Antibody Fv substitutions against fluorescence recovery protein

Target, fluorescence recovery protein from Cyanophyceae: MMQVSEITWTETEKEIAQQAFKKAYDREIMALIDYVQDQSDKIAKIEDVWYLHDFLSARRHQIDGKYDYRYSVLLFVFAQLLKEGWLYLEDIQGLEREKVSKISALSRM

Starting Fv, with heavy (HC) and light (LC) variable domains each numbered sequentially: VH: QVQLQQSGAELMKPGASVKISCKATGYNVKDYYTEWVKQRPGHGLEWIGEIVPGIDLINYNEKFKGKATFTADTSSNTAYMQLSSLTSEDSAVYYCARFSLDSENSRFYWGQGTSVTVSS VL: DIKMTQSPSSMYASLGERVTITCKASQDINSKVSWFQQKPGKSPKTLIYRASNLADGVPSRFSGSGSGQDYSLTISSLEYEDMGIYYCLQNNIVPLTFGSGTKLEIK

Structure prediction before any mutation:
């Protein structure tokens, strides 16, 4: 079990984290919107509609659960977003160097 | 015991490239920062950047992007810095250093330095 | 980028004198400060890490202190072997940045 030390976030770091979190979220939502638009153009029968409904329901639950803005777990959230390609390391530059390296290490687990 | 052994002095012509090696002993290079530092007479110490091979983390000082390129060979436990398009401004002593990812062991271990001289 | 303002740039001191060198960071760096000594023709030697921790093999006359933006290195009783150039470094925020150095000479 990885031991998580008590982690302090400065006001500057909180601003960076909020912007990075929003950037990753906006990227994922834009990708989702693009996917829905593409699939909507391909609807030919009722089964296509039910597939899209089921997909969106599942995706909403995944996104709602993943984007958890509590500072106690934020390093893990950023690591997951980095692994999935929604967050880039450049988005979190300005955080303490140790936080950036921990996020990068966690993303490879 | 931790040791960093750097490659020997280099005399280079302008426009050439040079590759400096930093062989690590007593630890696995993949698990630590390898820092690169430039020192010109009268200019103090200047951080070039760092690499952590095991997590694919590379940070360059913006001043050295395009000038310096970091690589590592984990099978030989050696980190490398390549300097491209050499000019007289690149004449310096270059150091590698090890730094831990764990803040409790945030101590630098320095290589002996590599002198690079770029002749006009 | 975090600027490390080191002072003085040079100084003369007598044997046995208490010497203090300061570094001021342009923002809070969470005590992520190292101090190095460099003698002519040699690589830097780590004296202090994480603001106040004495590195192995460094004489106890060396100490570090400070927090937030303000840090200092103190030599309690100067000896001949302490001549050289001293640097601070912040390692909290990339890019890592050094102070400009303090040349310490003995009268």
């Amino acid at each position: 079990m990885m031991q998580v030390s008590e982690i302090t976030w400065t006001e500057t770091e909180k601003e960076i984290a909020q912007q990075a979190f929003k950037k990753a979220y906006d990227r994922e939502i834009m990708a989702l919107i693009d996917y829905v638009q593409d699939q909507s153009d391909k609807i030919a029968k009722i089964e296509d509609v039910w597939y899209l409904h089921d997909f969106l329901s599942a995706r909403r639950h995944q996104i709602d659960g993943k984007y958890d803005y509590r500072y106690s777990v934020l390093l893990f959230v950023f690591a997951q977003l980095l692994k999935e390609g929604w967050l880039y390391l450049e988005d979190i530059q300005g955080l303490e160097r140790e936080k950036v390296s921990k996020i990068s290490a966690l993303s490879r687990m | 015991q931790v040791q960093l052994q750097q490659s020997g002095a280099e005399l280079m012509k302008p426009g050439a490239s040079v590759k400096i090696s930093c062989k690590a002993t007593g630890y696995n290079v993949k698990d630590y920062y390898t820092e690169w530092v430039k020192q010109r007479p009268g200019h103090g110490l200047e951080w070039i950047g760092e690499i952590v091979p095991g997590i694919d983390l590379i940070n360059y000082n913006e001043k050295f992007k395009g000038k310096a390129t970091f690589t590592a060979d984990t099978s030989s436990n050696t980190a490398y810095m390549q300097l491209s398009s050499l000019t007289s401004e690149d004449s310096a002593v270059y150091y590698c250093a090890r730094f831990s990812l764990d803040s409790e062991n945030s101590r630098f271990y320095w290589g002996q330095g590599t002198s690079v001289t770029v002749s006009s | 980028d975090i600027k490390m303002t080191q002072s003085p740039s040079s100084m003369y001191a007598s044997l046995g004198e208490r010497v203090t060198i300061t570094c001021k960071a342009s923002q809070d760096i969470n005590s992520k400060v190292s101090w190095f000594q460099q003698k002519p023709g040699k690589s830097p030697k780590t004296l202090i890490y994480r603001a106040s921790n004495l590195a192995d093999g460094v004489p106890s006359r060396f100490s570090g202190s400070g927090s937030g933006q303000d840090y200092s290195l103190t030599i309690s009783s100067l000896e001949y072997e302490d001549m050289g150039i001293y640097y601070c470094l912040q390692n909290n925020i990339v890019p890592l940045t050094f102070g400009s150095g303090t040349k310490l000479e003995i009268k």

All structures and binding effects here are computed predictions, not measurements.

Candidate 1. If we change HC leucine 57 to phenylalanine and HC phenylalanine 99 to tyrosine, does the binder hold the target any differently? Result: Yes, its predicted hold weakens. In the parent, here the starting design, HC Leu57 in CDR-H2 rests against target Ser101, and HC Phe99 in CDR-H3 against target Arg97. The candidate cannot be docked reliably, so its contacts are unknown and neither substitution can be singled out.

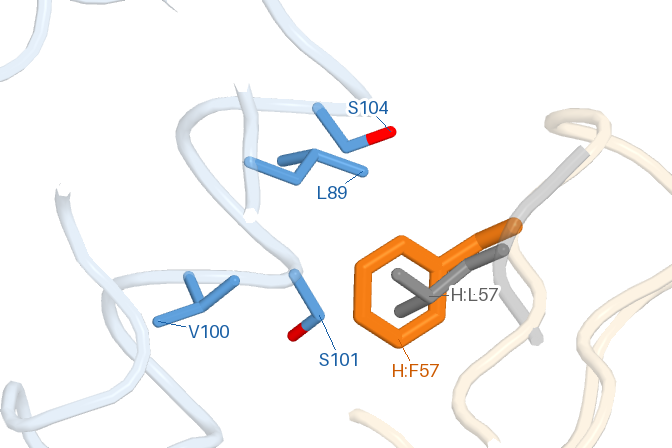
HC leucine 57 to phenylalanine near target Leu89, Val100, Ser101 and Ser104, with the old side chain gray, the new one orange and target residues blue. Only one of the repeated predictions is pictured each time, with dashes for its possible hydrogen bonds; the description keeps to bonds found in a majority of the models.

Candidate 2. With HC leucine 57 to phenylalanine alone, is the candidate a poorer binder than the parent? Result: Yes, it is predicted to be much poorer. Again no trustworthy binding arrangement emerges. A rigid ring may not fit where leucine meets target Ser101, though there are no contacts to confirm this.

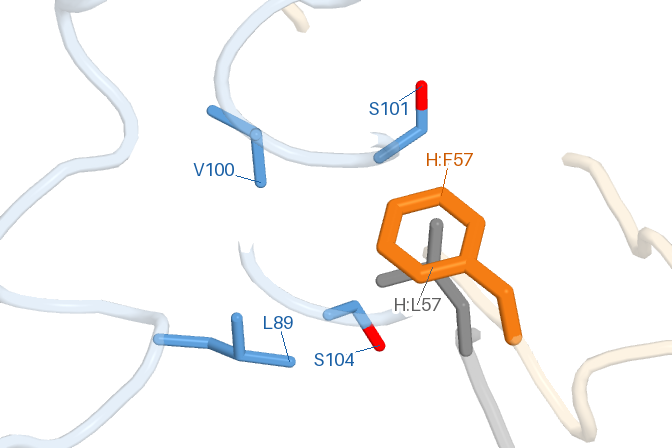
HC leucine 57 to phenylalanine, with target Leu89, Val100, Ser101 and Ser104.

Candidate 3. Is HC leucine 101 to glutamine affinity-enhancing, affinity-reducing or neutral? Result: Affinity-reducing, by prediction. The leucine, in CDR-H3, only grazes target Glu98 and Ser101, and the candidate's placement is uncertain. Such faint contacts do not explain the loss.

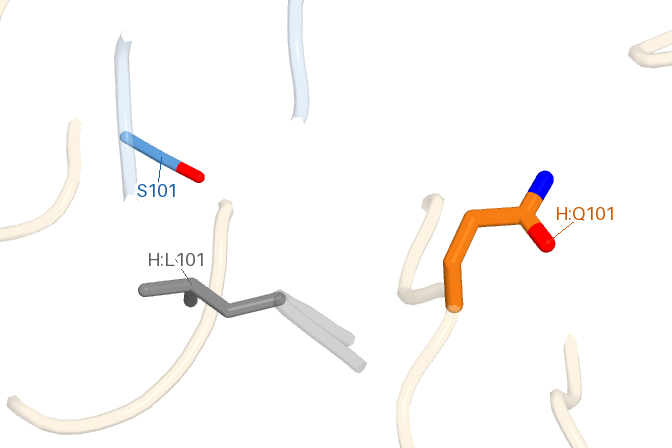
HC leucine 101 to glutamine near target Ser101, with the candidate laid onto the parent's pose.

Candidate 4. Does changing HC leucine 57 to tyrosine alter the hold on the target? Result: Yes, the modelled hold loosens. No dependable arrangement replaces the one with leucine against target Ser101. Together with the phenylalanine result, this suggests that aromatic rings suit the position poorly.

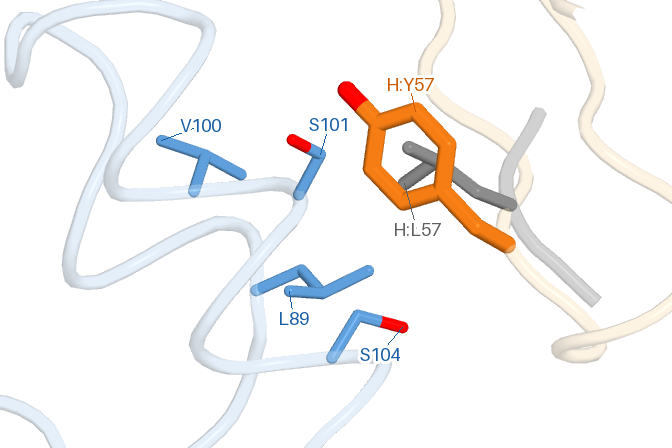
HC leucine 57 to tyrosine, with target Leu89, Val100, Ser101 and Ser104.

Candidate 5. Do HC leucine 57 to isoleucine and LC asparagine 91 to aspartate together make a poorer binder? Result: No, a better one is predicted. HC Ile57 lies against target Ser104, whereas leucine met target Ser101. LC residue 91, in CDR-L3, only brushes target Arg97 before and after, though its new negative charge could attract the arginine. Either substitution may be responsible, and both pass into the new parent.

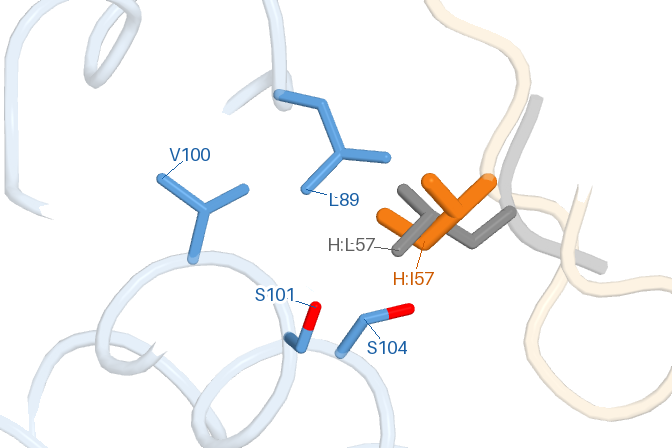
HC leucine 57 to isoleucine, with target Leu89, Val100, Ser101 and Ser104.

Candidate 6. How should HC isoleucine 55 to tyrosine be classed for affinity? Result: Predicted to be affinity-reducing. HC Ile55 in CDR-H2 nestles against Ser101, Ser104, Ala105 and Arg108 on a target helix, and its backbone hydrogen-bonds to that Ser104. Tyrosine keeps the bond but packs only against target Ala105 and Arg108. A flat ring probably follows this surface less closely.

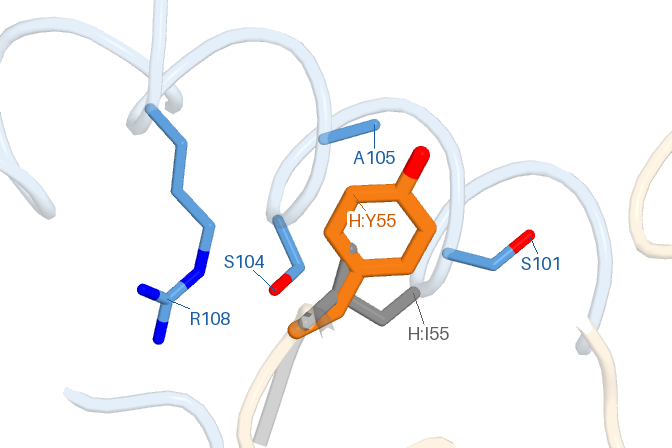
HC isoleucine 55 to tyrosine, with target Ser101, Ser104, Ala105 and Arg108.

Candidate 7. If we swap LC asparagine 30 to tyrosine, does the grip change? Result: Yes, it is predicted to weaken greatly. This CDR-L1 position trades a glancing contact with target Glu96 for one with target Thr10, and LC Asn92 stops packing against target Glu96. The ring may disturb the neighbouring loop, but these small changes hardly explain so large a drop.

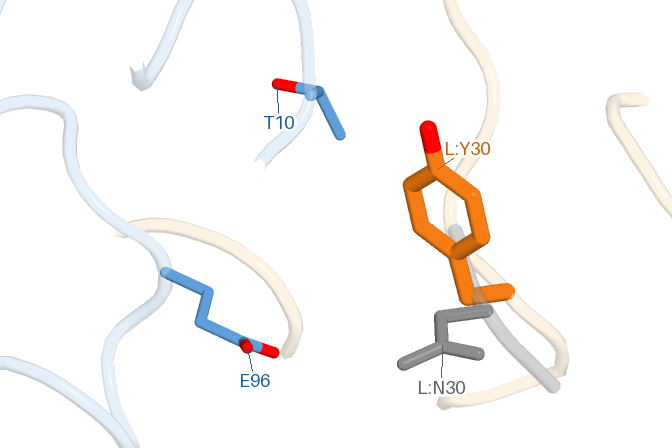
LC asparagine 30 to tyrosine, with target Thr10 and Glu96.

Candidate 8. Is the candidate with HC tyrosine 33 to glycine and LC asparagine 92 to tyrosine poorer than the parent? Result: Yes, it is computed to bind less well. HC Tyr33 in CDR-H1 lies against target Arg97 and hydrogen-bonds to target Ser101. Glycine does neither, although HC Leu101 now meets the arginine. LC Tyr92 in CDR-L3 keeps asparagine's packing against target Glu96 and its backbone bond to target Arg97. Losing HC Tyr33 is the likelier cause, but neither substitution is tested alone.

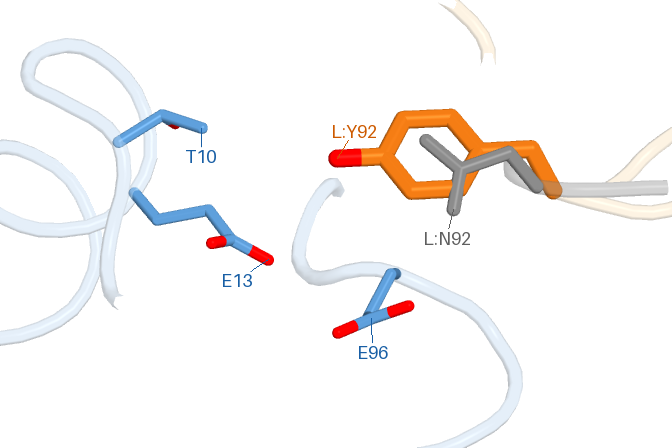
LC asparagine 92 to tyrosine, with target Thr10, Glu13 and Glu96.

Candidate 9. Does LC asparagine 92 to arginine enhance affinity, reduce it or leave it unchanged? Result: It is roughly neutral in the prediction. A salt bridge replaces the packing against target Glu96, the backbone bond to target Arg97 persists, and LC Ile93 gains packing against target Glu96. The cost of desolvating and ordering a flexible, charged side chain may cancel the benefit. The parent keeps asparagine.

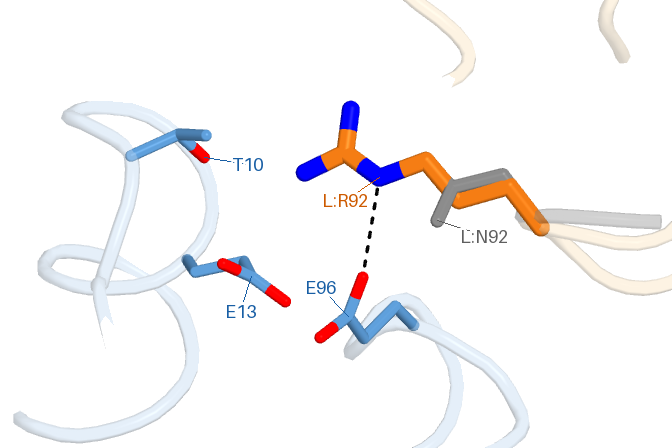
LC asparagine 92 to arginine, with target Thr10, Glu13 and Glu96.

Candidate 10. With HC isoleucine 55 to alanine swapped in, does the binder hold on differently? Result: Yes, its predicted hold falls sharply. The backbone bond to target Ser104 survives, but packing shrinks to target Ala105 alone. LC Asn92 also loses its packing against target Glu96. A methyl group seems too small to cover the helix face.

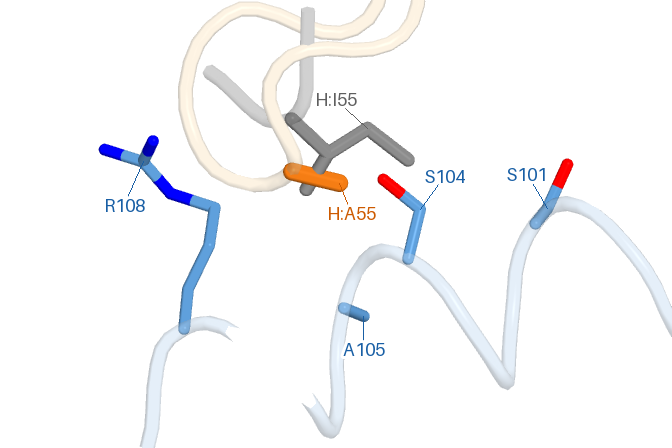
HC isoleucine 55 to alanine, with target Ser101, Ser104, Ala105 and Arg108.

Candidate 11. Does HC isoleucine 55 to valine give a poorer binder? Result: Yes, a poorer one is expected. Valine retains the backbone bond and the contacts with target Ala105 and Arg108, but no longer packs against target Ser101 or Ser104. Branching alone appears insufficient without isoleucine's extra carbon.

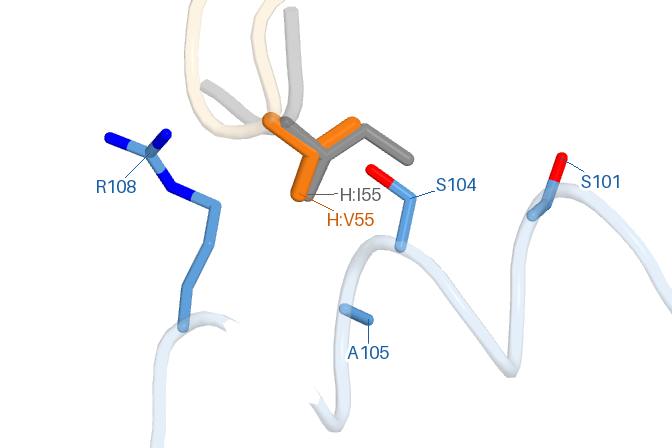
HC isoleucine 55 to valine, with target Ser101, Ser104, Ala105 and Arg108.

Candidate 12. Is LC isoleucine 93 to tryptophan enhancing, reducing or neutral for affinity? Result: Affinity-enhancing, as modelled. The isoleucine, in CDR-L3, only skims the target loop at Gly94, Leu95 and Glu96. Tryptophan settles against target Thr10, Glu13, Leu95 and Glu96, while LC Asn92 gains a hydrogen bond to target Glu96. The broad indole probably covers surface that isoleucine cannot reach. This candidate becomes the parent.

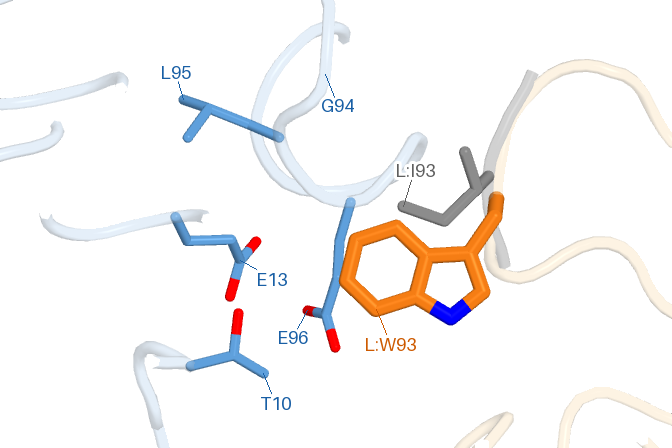
LC isoleucine 93 to tryptophan, with target Thr10, Glu13, Gly94, Leu95 and Glu96.

Candidate 13. If we change LC valine 94 to glutamine, is the target held any differently? Result: Yes, far more weakly, by prediction. Both side chains pack against target Arg97 from CDR-L3, and glutamine adds a hydrogen bond to target Gln93. The contacts therefore do not explain the loss. A compact nonpolar group may simply fit better beside the arginine.

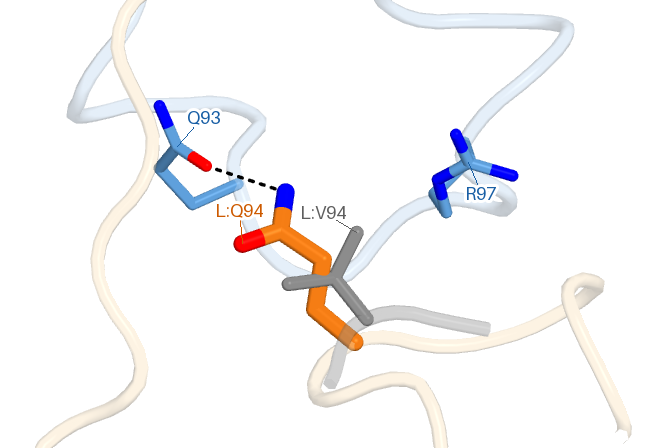
LC valine 94 to glutamine, with target Gln93 and Arg97.

Candidate 14. Is the candidate with HC isoleucine 55 to histidine a poorer binder than the parent? Result: Yes, it is predicted to be poorer. Histidine keeps the backbone bond but, like tyrosine and valine, packs only against target Ala105 and Arg108. HC Leu101 gains contact with target Ser101, but HC Tyr33 loses its hydrogen bond there, and LC Trp93 leaves target Thr10. Isoleucine's shape again seems the closer match.

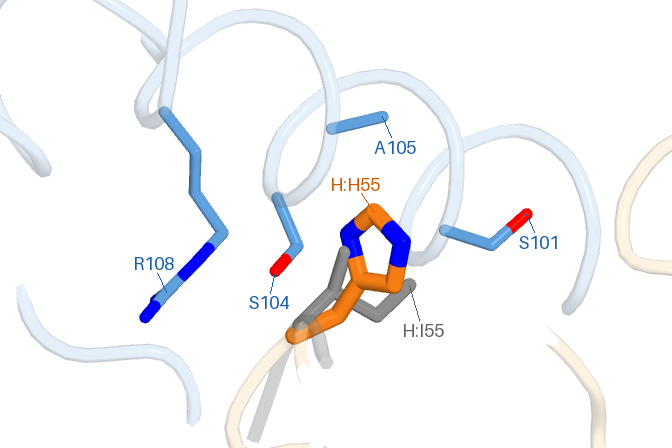
HC isoleucine 55 to histidine, with target Ser101, Ser104, Ala105 and Arg108.

Candidate 15. Which affinity class fits LC leucine 96 to isoleucine? Result: Affinity-reducing, according to the prediction. The leucine, in CDR-L3, presses against target Arg97, which isoleucine scarcely reaches. Moving the branch toward the backbone probably leaves a gap beside the arginine.

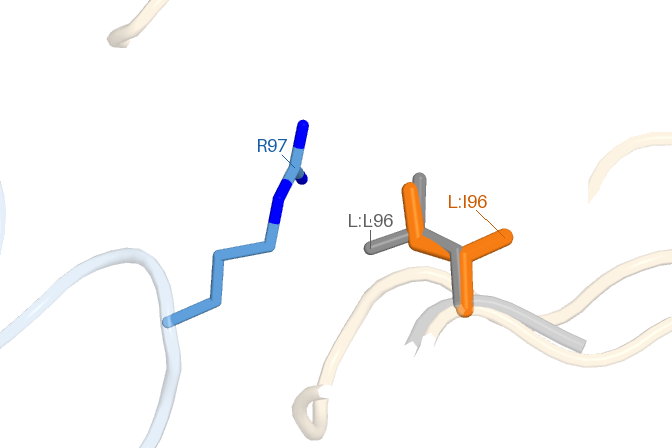
LC leucine 96 to isoleucine, with target Arg97.

Candidate 16. Does swapping HC phenylalanine 99 to threonine change the hold? Result: Yes, the binder is predicted to hold on better. The ring's packing against target Arg97 gives way to a hydrogen bond. A small polar residue may accommodate the arginine's charged tip better, alongside its salt-bridge partners HC Glu35 and Glu50. The substitution joins the parent.

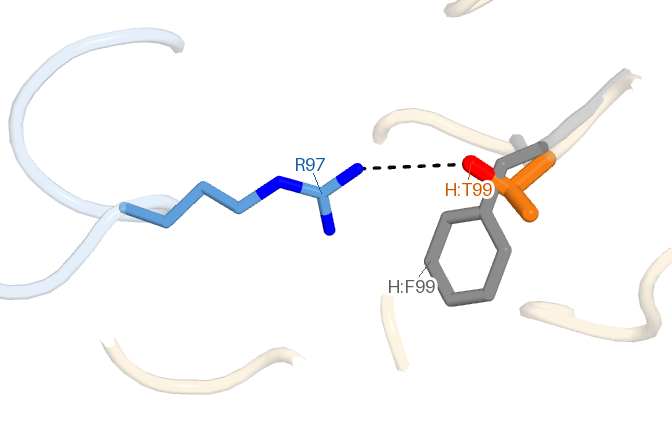
HC phenylalanine 99 to threonine, with target Arg97.

Candidate 17. Do HC tyrosine 33 to threonine and HC isoleucine 55 to tyrosine make a poorer binder? Result: Yes, a far poorer one is predicted. HC Thr33 only grazes target Arg97 and lacks the bond to target Ser101. HC Tyr55 also loses packing against that serine while keeping the other helix contacts. HC Glu50 gains packing against target Arg97, and HC Asp102 moves away from the like-charged target Glu98, but these changes evidently do not compensate. Both substitutions may contribute to the loss.

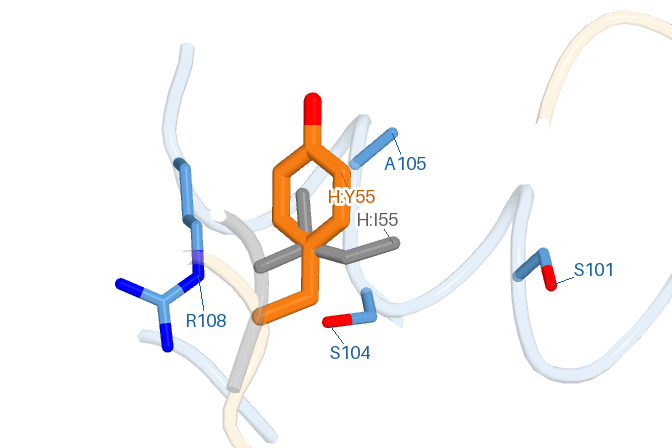
HC isoleucine 55 to tyrosine, with target Ser101, Ser104, Ala105 and Arg108.

The best design is candidate 16, carrying HC Ile57, HC Thr99, LC Asp91 and LC Trp93. It is predicted to bind far better than the starting Fv, with a confidently modelled interface.

Final sequence: VH: QVQLQQSGAELMKPGASVKISCKATGYNVKDYYTEWVKQRPGHGLEWIGEIVPGIDIINYNEKFKGKATFTADTSSNTAYMQLSSLTSEDSAVYYCARTSLDSENSRFYWGQGTSVTVSS VL: DIKMTQSPSSMYASLGERVTITCKASQDINSKVSWFQQKPGKSPKTLIYRASNLADGVPSRFSGSGSGQDYSLTISSLEYEDMGIYYCLQDNWVPLTFGSGTKLEIK

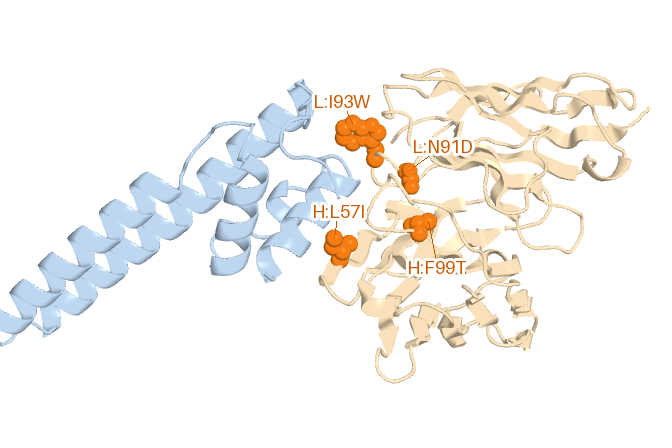
The final complex, with the target pale blue, the binder pale orange and side chains that differ from the start as orange spheres.

What does this target want from a binder? The predictions favor enclosing target Arg97 with acids at HC 35, HC 50 and LC 91, which all form salt bridges in the final model, and a small hydrogen-bonding residue at HC 99. HC Tyr33, LC Val94 and LC Leu96 pack around the arginine, and the LC 92 backbone bonds to it.

Along the target helix from Ser101 to Arg108, the predictions favor isoleucine at HC 55 and an aliphatic side chain at HC 57, with HC Asp56 pairing with target Arg108. Target Glu98 is met by LC Lys32 and HC Ser103, and the patch around target Leu95 and Glu96 suits tryptophan at LC 93.

The predictions disfavor rings at HC 55, HC 57 and LC 30, smaller residues at HC 55 and probably HC 33, glutamine at HC 101 or LC 94, and isoleucine at LC 96. An added salt bridge or hydrogen bond does not by itself guarantee a predicted gain.